# Designing a nanobody against kinase-associated protein B

How does a binder grip a surface where charged, polar and oily groups lie side by side? Covering an oily group releases water favorably, but covering a polar one takes away hydrogen bonds that need replacing. This is the problem posed by our site, a stretch of strands, loops and helices on kinase-associated protein B from Bacillales.

Target sequence: MKKVQAPYKSGIYIGEPMEEKGDKTLIKVLAVSKHPNQGDLHHPKSTDVPLFHERKALAENEKVWVPTALAQEYEGEVPDYKASLREALDRLEEKLKNEQNEYGEKALKNIETLKQDYHL

Starting nanobody: DVQLVESGGGLVQPGGSLRLSCAASGFTSSIYGMSWFRQAPGKEREFIGAIIVDEGITYYADSEKGRFTISRDNSKNTLYLQMNSLRPEDTAVYYCAAQNFDSAFFESEIDYWGQGTLVTVSS

Predicted complex (target, then binder):
Amino acid sequence: MKKVQAPYKSGIYIGEPMEEKGDKTLIKVLAVSKHPNQGDLHHPKSTDVPLFHERKALAENEKVWVPTALAQEYEGEVPDYKASLREALDRLEEKLKNEQNEYGEKALKNIETLKQDYHL
Amino acid sequence: DVQLVESGGGLVQPGGSLRLSCAASGFTSSIYGMSWFRQAPGKEREFIGAIIVDEGITYYADSEKGRFTISRDNSKNTLYLQMNSLRPEDTAVYYCAAQNFDSAFFESEIDYWGQGTLVTVSS
Repeated sequence: MKKVQAPYKSGIYIGEPMEEKGDKTLIKVLAVSKHPNQGDLHHPKSTDVPLFHERKALAENEKVWVPTALAQEYEGEVPDYKASLREALDRLEEKLKNEQNEYGEKALKNIETLKQDYHL
Repeated sequence: DVQLVESGGGLVQPGGSLRLSCAASGFTSSIYGMSWFRQAPGKEREFIGAIIVDEGITYYADSEKGRFTISRDNSKNTLYLQMNSLRPEDTAVYYCAAQNFDSAFFESEIDYWGQGTLVTVSS
């Protein structure tokens, strides 16, 4: 069964290709490889914004369109969605602890809220 | 100020090779990704390939798979495009692009463009 890995709004996901239209592929999310960055989508790693957004990973089985060129074949085992989410969030948390700046502090507060939202 | 400066373009014979460079400077926030595009005469600009900076993961358009290689030197903040087995159809202006916007590499989502470097493949 074919699986792909693709980026979407700073997250990276393992998914199942469902449909192709032109240069786009619809993927169904199976696992989280990388959790999205926190804060404003248009001002990465900045706290000088009107609202410092809490940004969730795509949900299990959520479908999104990605460029077909970015939907690269994935040959590994597909991890359990919730386990992959926990691991991706843990990696983001460790990265943020090493930032030691205002952005890292704000983003870490989002991580605490996300753990509650995800029931982790 | 953010700047992307391409270099390495020129005239090359069919079957030849070229290595393009893109020096990036002036970024105040993390770059999510860098990419190469090209525009041949009379055609729309097309995606060649990209790299996600933090992950080191590369993506290539199917038509270019196997002939072109993208790499990045993090210490110099420089993106490279190694082009081999060049054909007259590869004649185009080659653009370096970067985004700190963390979405897909559609042309409309690119934040920064270089001025381009011309590659001419001619016998």

Every structure and binding outcome here comes from a computer prediction, and none from an experiment. Residues are numbered sequentially along each chain, without an antibody scheme, and CDR1, CDR2 and CDR3 are the nanobody's variable loops. Each candidate adds one mutation to the incumbent, the best design so far, and is compared with it. The first incumbent is the starting nanobody, which cannot be placed reliably on the target.

1. What happens when Glu55Ile exchanges an acid in CDR2 for a branched hydrocarbon? Result: Predicted binding is weaker. Neither version has a trustworthy position on the target, so contacts cannot tell us why. The starting design remains the incumbent.

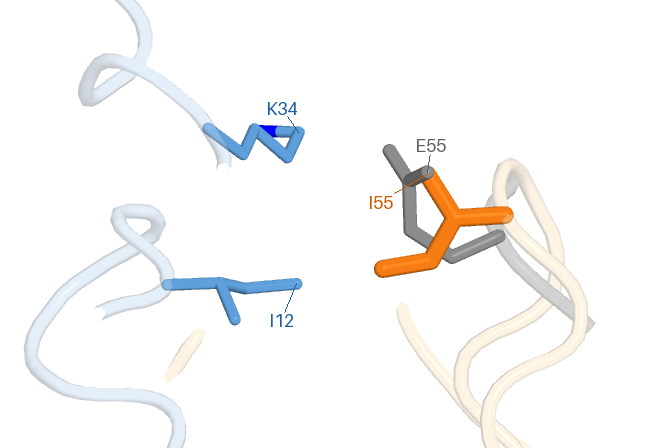
Glu55Ile is shown with target Ile12 and Lys34, the old side chain in gray, the new in orange and the target's residues in blue. Here and below, any dashes link polar atoms that lie close in one sampled model; only those that persist from model to model count as bonds in the text.

2. What does Tyr32Asn do, replacing an aromatic ring in CDR1 with a short amide? Result: Computed binding goes up sharply, and this candidate becomes the incumbent. The complex now has a well-defined arrangement, in which Asn32 hydrogen-bonds to the backbone of target Lys9 and rests against target Ser10. A compact polar group plausibly suits this loop's main chain better than a bulky ring does.

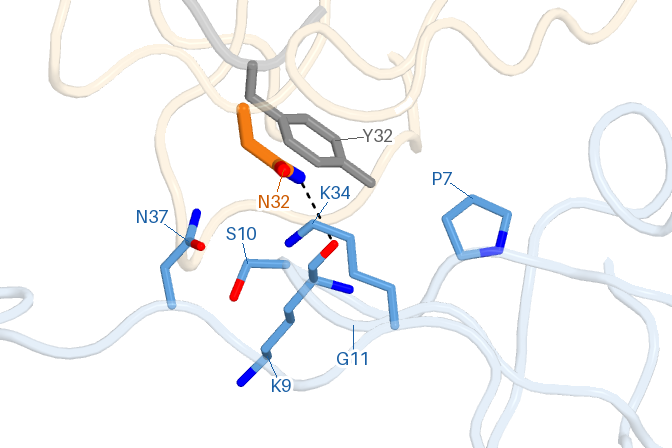
Tyr32Asn appears with target Lys9, Ser10, Gly11 and Asn37.

3. How does CDR3 respond to Phe101Pro, which restricts its backbone? Result: Predicted affinity is about the same, and the incumbent stays. Phe101 lies against target Ser10 and Asn37, whereas proline meets target Leu41 and Pro44. Both make a main-chain hydrogen bond to the backbone of target Ser10, and one set of packing partners seems to substitute for the other.

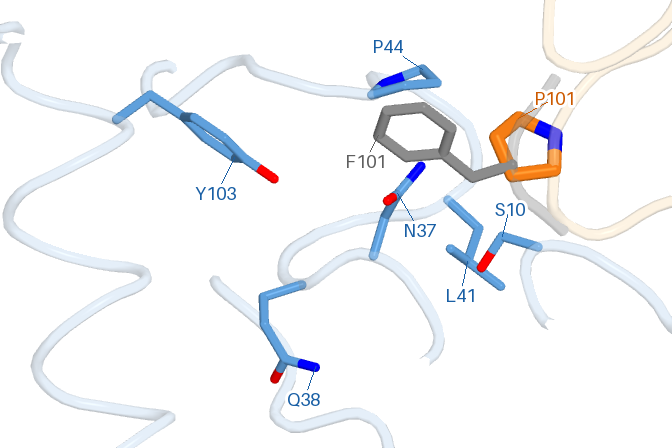
Phe101Pro is drawn with target Ser10, Asn37, Leu41 and Pro44.

4. What follows when Phe106Lys puts a positive charge in CDR3? Result: Predicted binding is much weaker, so Phe106 is kept. Its ring nestles against target Lys24, Trp65, Val66 and Pro67, and with lysine the nanobody no longer docks convincingly. A charge is probably unwelcome on this largely apolar patch, especially beside another lysine, although losing the ring could be enough in itself.

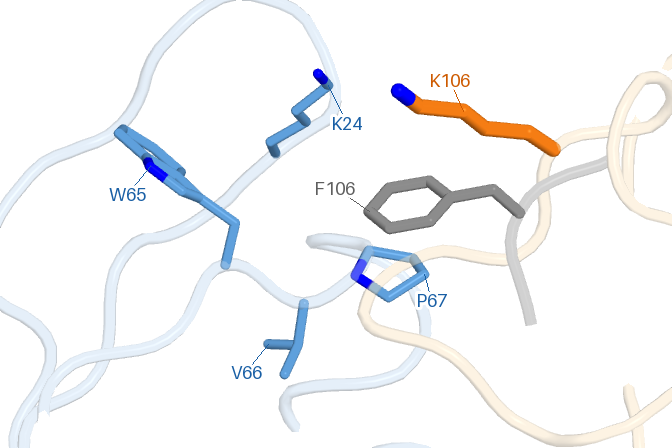
Phe106Lys is overlaid on the earlier design's pose, with target Lys24, Trp65, Val66 and Pro67.

5. And what of Phe106Leu, which keeps that position hydrophobic? Result: Computed binding goes down steeply, and the incumbent stands. Once more there is no dependable placement. Taken with the lysine, this suggests that oiliness alone is insufficient, and that the patch around target Trp65 needs the reach or flat face of phenylalanine.

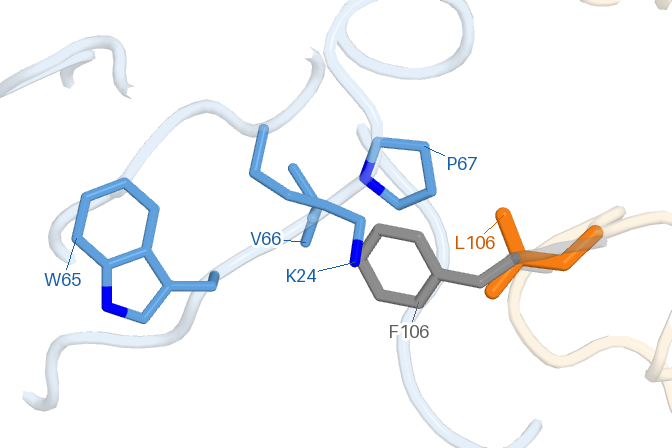
Phe106Leu is shown with target Lys24, Trp65, Val66 and Pro67.

6. How does an acid fare in place of a CDR3 ring, as in Phe101Glu? Result: Predicted binding is essentially unchanged, and the mutation is not adopted. Glutamate preserves the backbone hydrogen bond to target Ser10 and the packing against target Ser10 and Asn37, and adds a hydrogen bond to that asparagine. The new bond may only repay the cost of drawing a charge partly out of water.

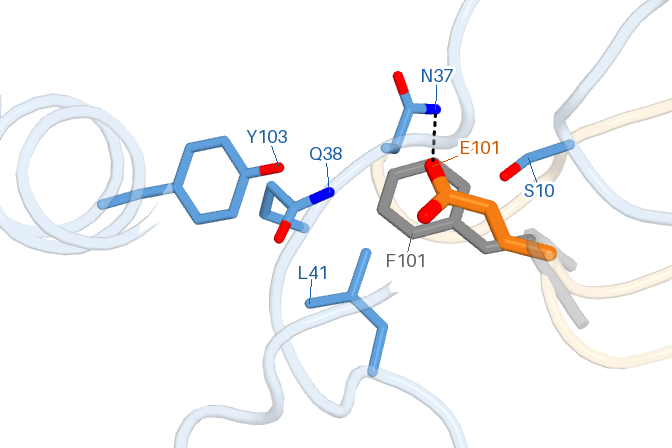
Phe101Glu appears with target Ser10, Asn37 and Gln38.

7. What is the effect of Asp54Gly, which removes a CDR2 side chain? Result: Predicted affinity is lower, so the incumbent keeps Asp54. The aspartate forms a salt bridge with Lys95 on a target helix, while glycine makes no lasting contact. Losing that charge pair is the likely cause, and a floppier loop may contribute.

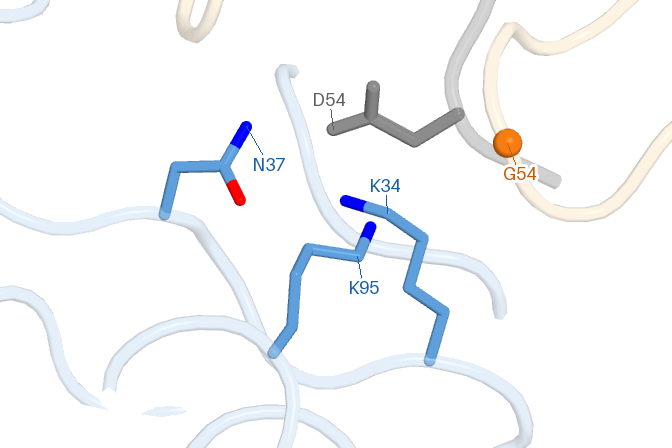
Asp54Gly is drawn with target Lys34, Asn37 and Lys95.

8. What should we expect from Phe101Gln, a neutral amide in CDR3? Result: Computed binding goes down a long way, and Phe101 stays. Where phenylalanine engages target Ser10 and Asn37, this candidate has no reliable binding arrangement at all. The contacts do not explain it: proline and glutamate also lack the aromatic ring, and glutamate has almost the same shape as glutamine.

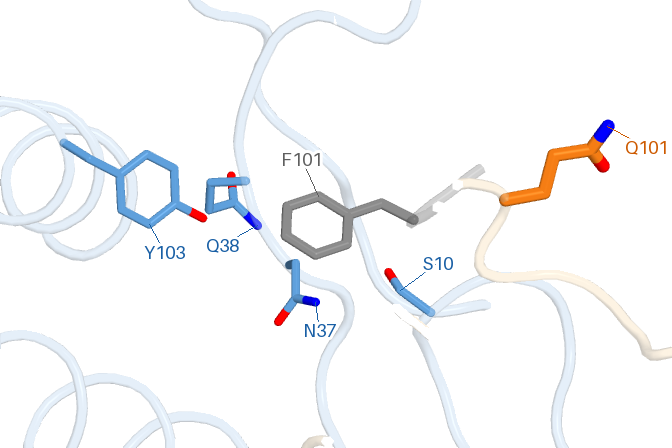
Phe101Gln is superimposed on the earlier design's pose, with target Ser10, Asn37 and Gln38.

9. What changes when Asn32Gln lengthens the CDR1 amide by one carbon? Result: Predicted binding is weaker, and Asn32 is retained. Asparagine hydrogen-bonds to the backbone of target Lys9 and leans on target Ser10. Glutamine reverses those roles, leaning on the lysine and bonding to the serine's backbone. Although binder Phe101 also gains contact with target Pro44, the shorter amide appears to fit this loop better.

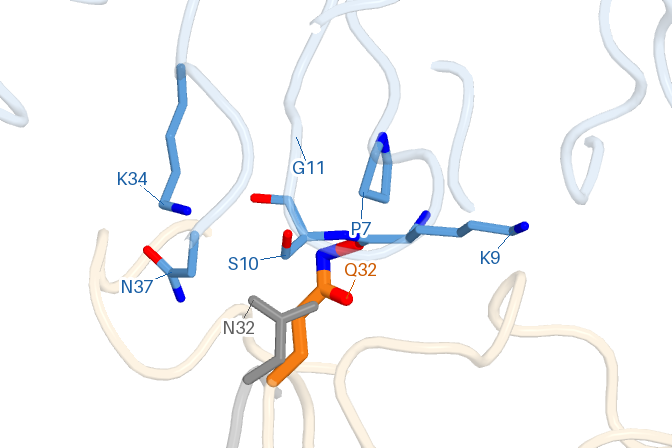
Asn32Gln is shown with target Pro7, Lys9, Ser10 and Gly11.

10. What comes of Ile52Leu, which moves a side-chain branch in CDR2? Result: Predicted affinity is higher, giving a new incumbent. Both isomers sit against Pro7 and Ile12 on the target's strands, but elsewhere binder Glu55 gains a salt bridge with target Lys34. Leucine's shape may let the loop settle so that these charges meet. A mutation's effect can therefore show up at a neighbor.

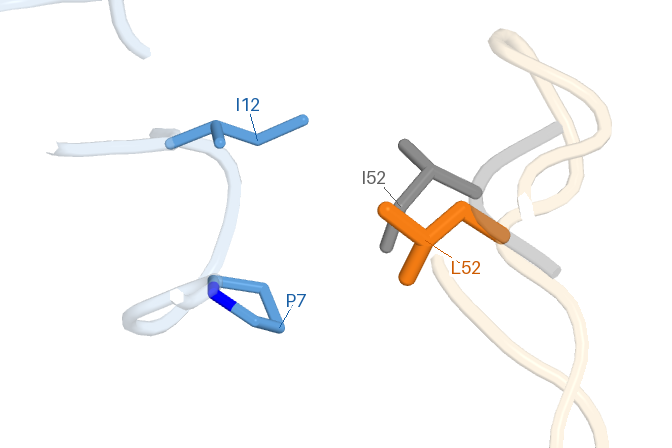
Ile52Leu appears with target Pro7 and Ile12.

11. How does the larger ring of Phe105Trp perform in CDR3? Result: Computed binding holds roughly level, and the incumbent keeps Phe105. Tryptophan retains the contacts with target Pro7, Pro67 and Leu70, reaches target Tyr8 and hydrogen-bonds to the backbone of target Lys9. These additions bring no clear benefit, perhaps because phenylalanine already covers the useful apolar surface.

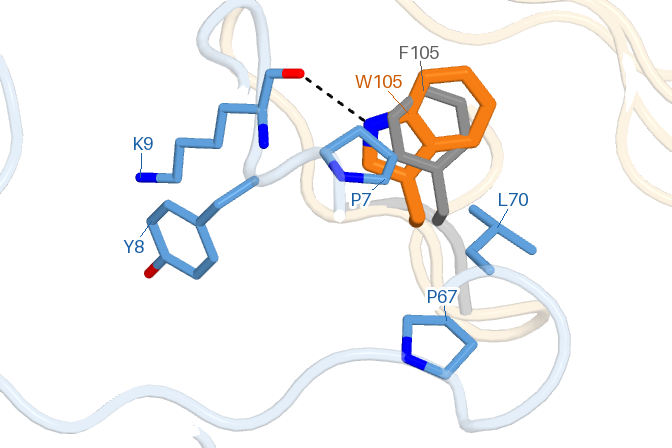
Phe105Trp is drawn with target Pro7, Tyr8, Lys9, Pro67 and Leu70.

12. What happens when Glu55Val places a small hydrophobic residue in CDR2? Result: Predicted binding is weaker, so Glu55 remains. Glutamate lies along target Ile12 and Lys34 and pairs with the lysine's charge, while valine keeps only the packing against that lysine. Binder Asp54 takes over the salt bridge, but binder Ser30 parts from target Pro44, and binder Phe101 loses both its backbone bond and its packing with target Ser10. The cost thus seems to be spread across the interface.

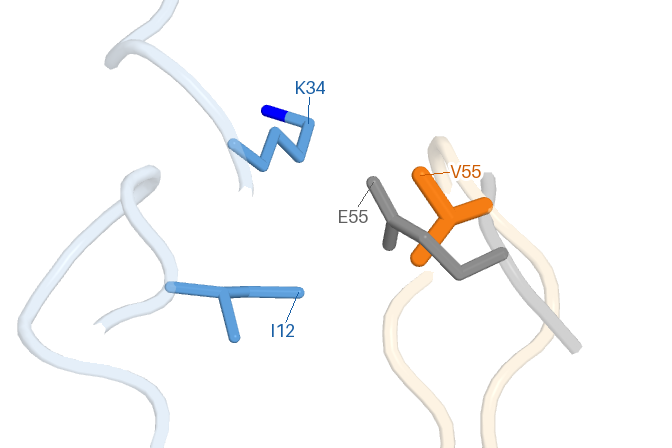
Glu55Val is shown with target Ile12 and Lys34.

13. What does deleting a CDR3 methyl group, Ala104Gly, do? Result: Computed binding goes up, and the candidate takes over as incumbent. Alanine only grazes target Lys9 and glycine has no persistent partner, so direct contacts do not account for the gain. One possibility is that glycine allows a backbone shape that better seats the neighboring binder rings, Phe105 and Phe106.

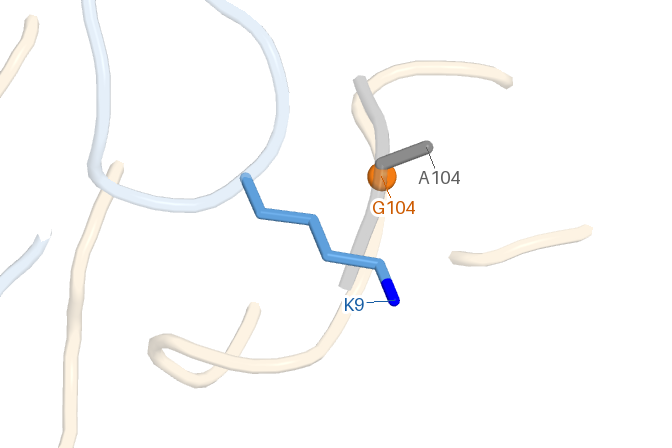
Ala104Gly appears with target Lys9.

14. How does CDR2 respond when Tyr59Phe takes away a hydroxyl? Result: Predicted affinity is lower, and Tyr59 is kept. Either ring presses against target Pro7, Leu70 and Gln72, so the contacts leave the difference unexplained. The hydroxyl might suit the polar surroundings of that glutamine, though no specific bond is evident.

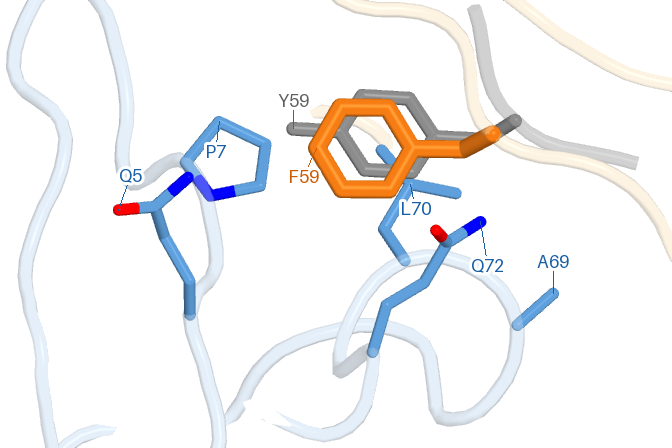
Tyr59Phe is drawn with target Gln5, Pro7, Leu70 and Gln72.

15. What follows from Ser29Met, which gives CDR1 a long, flexible side chain? Result: Predicted binding is much as before, and the incumbent is unchanged. Serine just brushes target Pro44, and methionine just brushes target Leu41. This position probably lies too near the rim for either residue to contribute much.

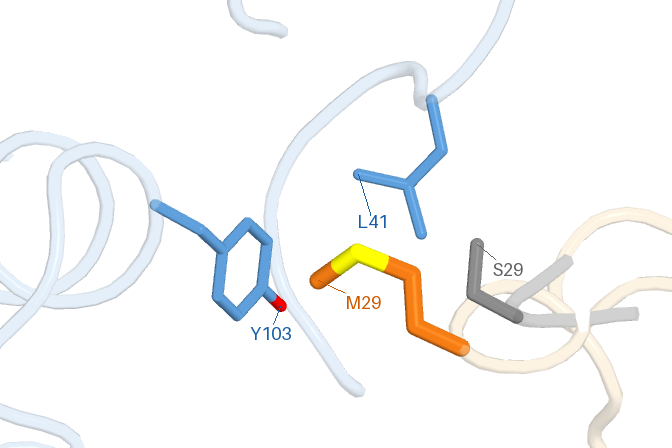
Ser29Met is shown with target Leu41 and Tyr103.

16. What about Phe27Asn, trading a CDR1 ring for an amide? Result: Computed binding scarcely moves, so Phe27 stays. A glancing contact with target His42 becomes a hydrogen bond to its backbone. If this loop is exposed, water could serve about as well as a partner, leaving little net gain.

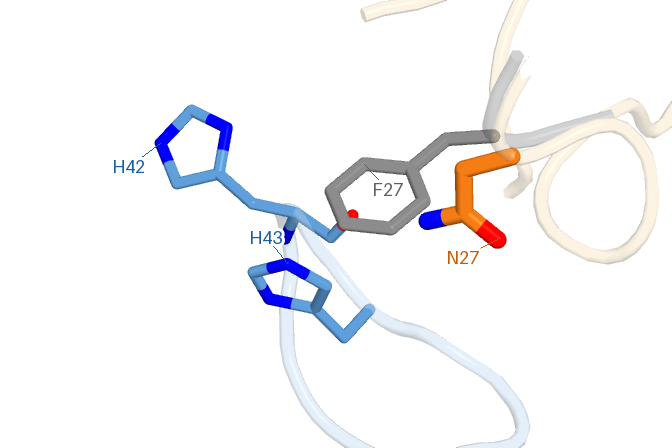
Phe27Asn appears with target His42 and His43.

The best design overall carries Tyr32Asn, Ile52Leu and Ala104Gly. Its predicted binding is much stronger than that of the starting nanobody, and its interface is modelled with confidence.

Final sequence: DVQLVESGGGLVQPGGSLRLSCAASGFTSSINGMSWFRQAPGKEREFIGAILVDEGITYYADSEKGRFTISRDNSKNTLYLQMNSLRPEDTAVYYCAAQNFDSGFFESEIDYWGQGTLVTVSS

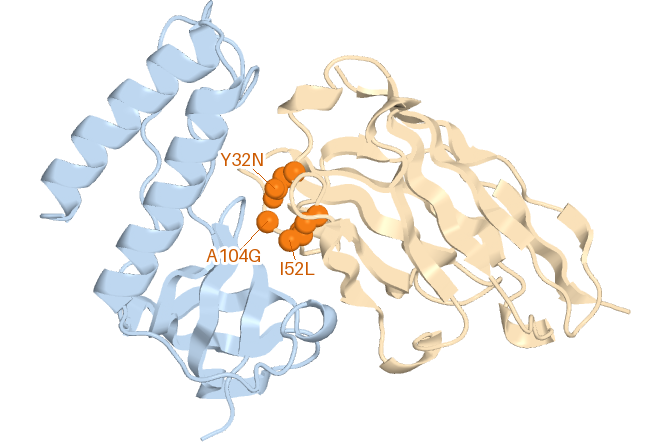
The whole final complex is shown with the target in pale blue, the binder in pale orange and the side chains that differ from the start as orange spheres.

So what does this target want from a binder? The predictions favor a well-shaped hydrophobic center. Binder Phe106 covers the patch around target Trp65, while Phe105, for which tryptophan serves about equally, covers target Pro7, Pro67 and Leu70. Leucine is preferred to isoleucine at binder position 52, and tyrosine to phenylalanine at 59. Framework Phe47 also meets target Ala69 and Leu70, though its importance is untested.

Around that center, the predictions favor precisely placed polar groups: a short amide at binder position 32 for the backbone of target Lys9, and acids at 54 and 55 for target Lys95 and Lys34, respectively. Binder Asp102 pairs with target Arg55, and the backbone of binder Thr58 bonds to target Gln72, both also untested. Glycine is favored at binder position 104 despite having no steady contact.

On the binder, the predictions argue against lysine or leucine at 106, tyrosine or glutamine at 32, and removing either CDR2 acid. They also disfavor glutamine at 101, although proline and glutamate are tolerated there. Finally, the extra hydrogen bonds at 27, 101 and 105 leave predicted affinity about where it is, so an added contact alone is no reason to keep a mutation.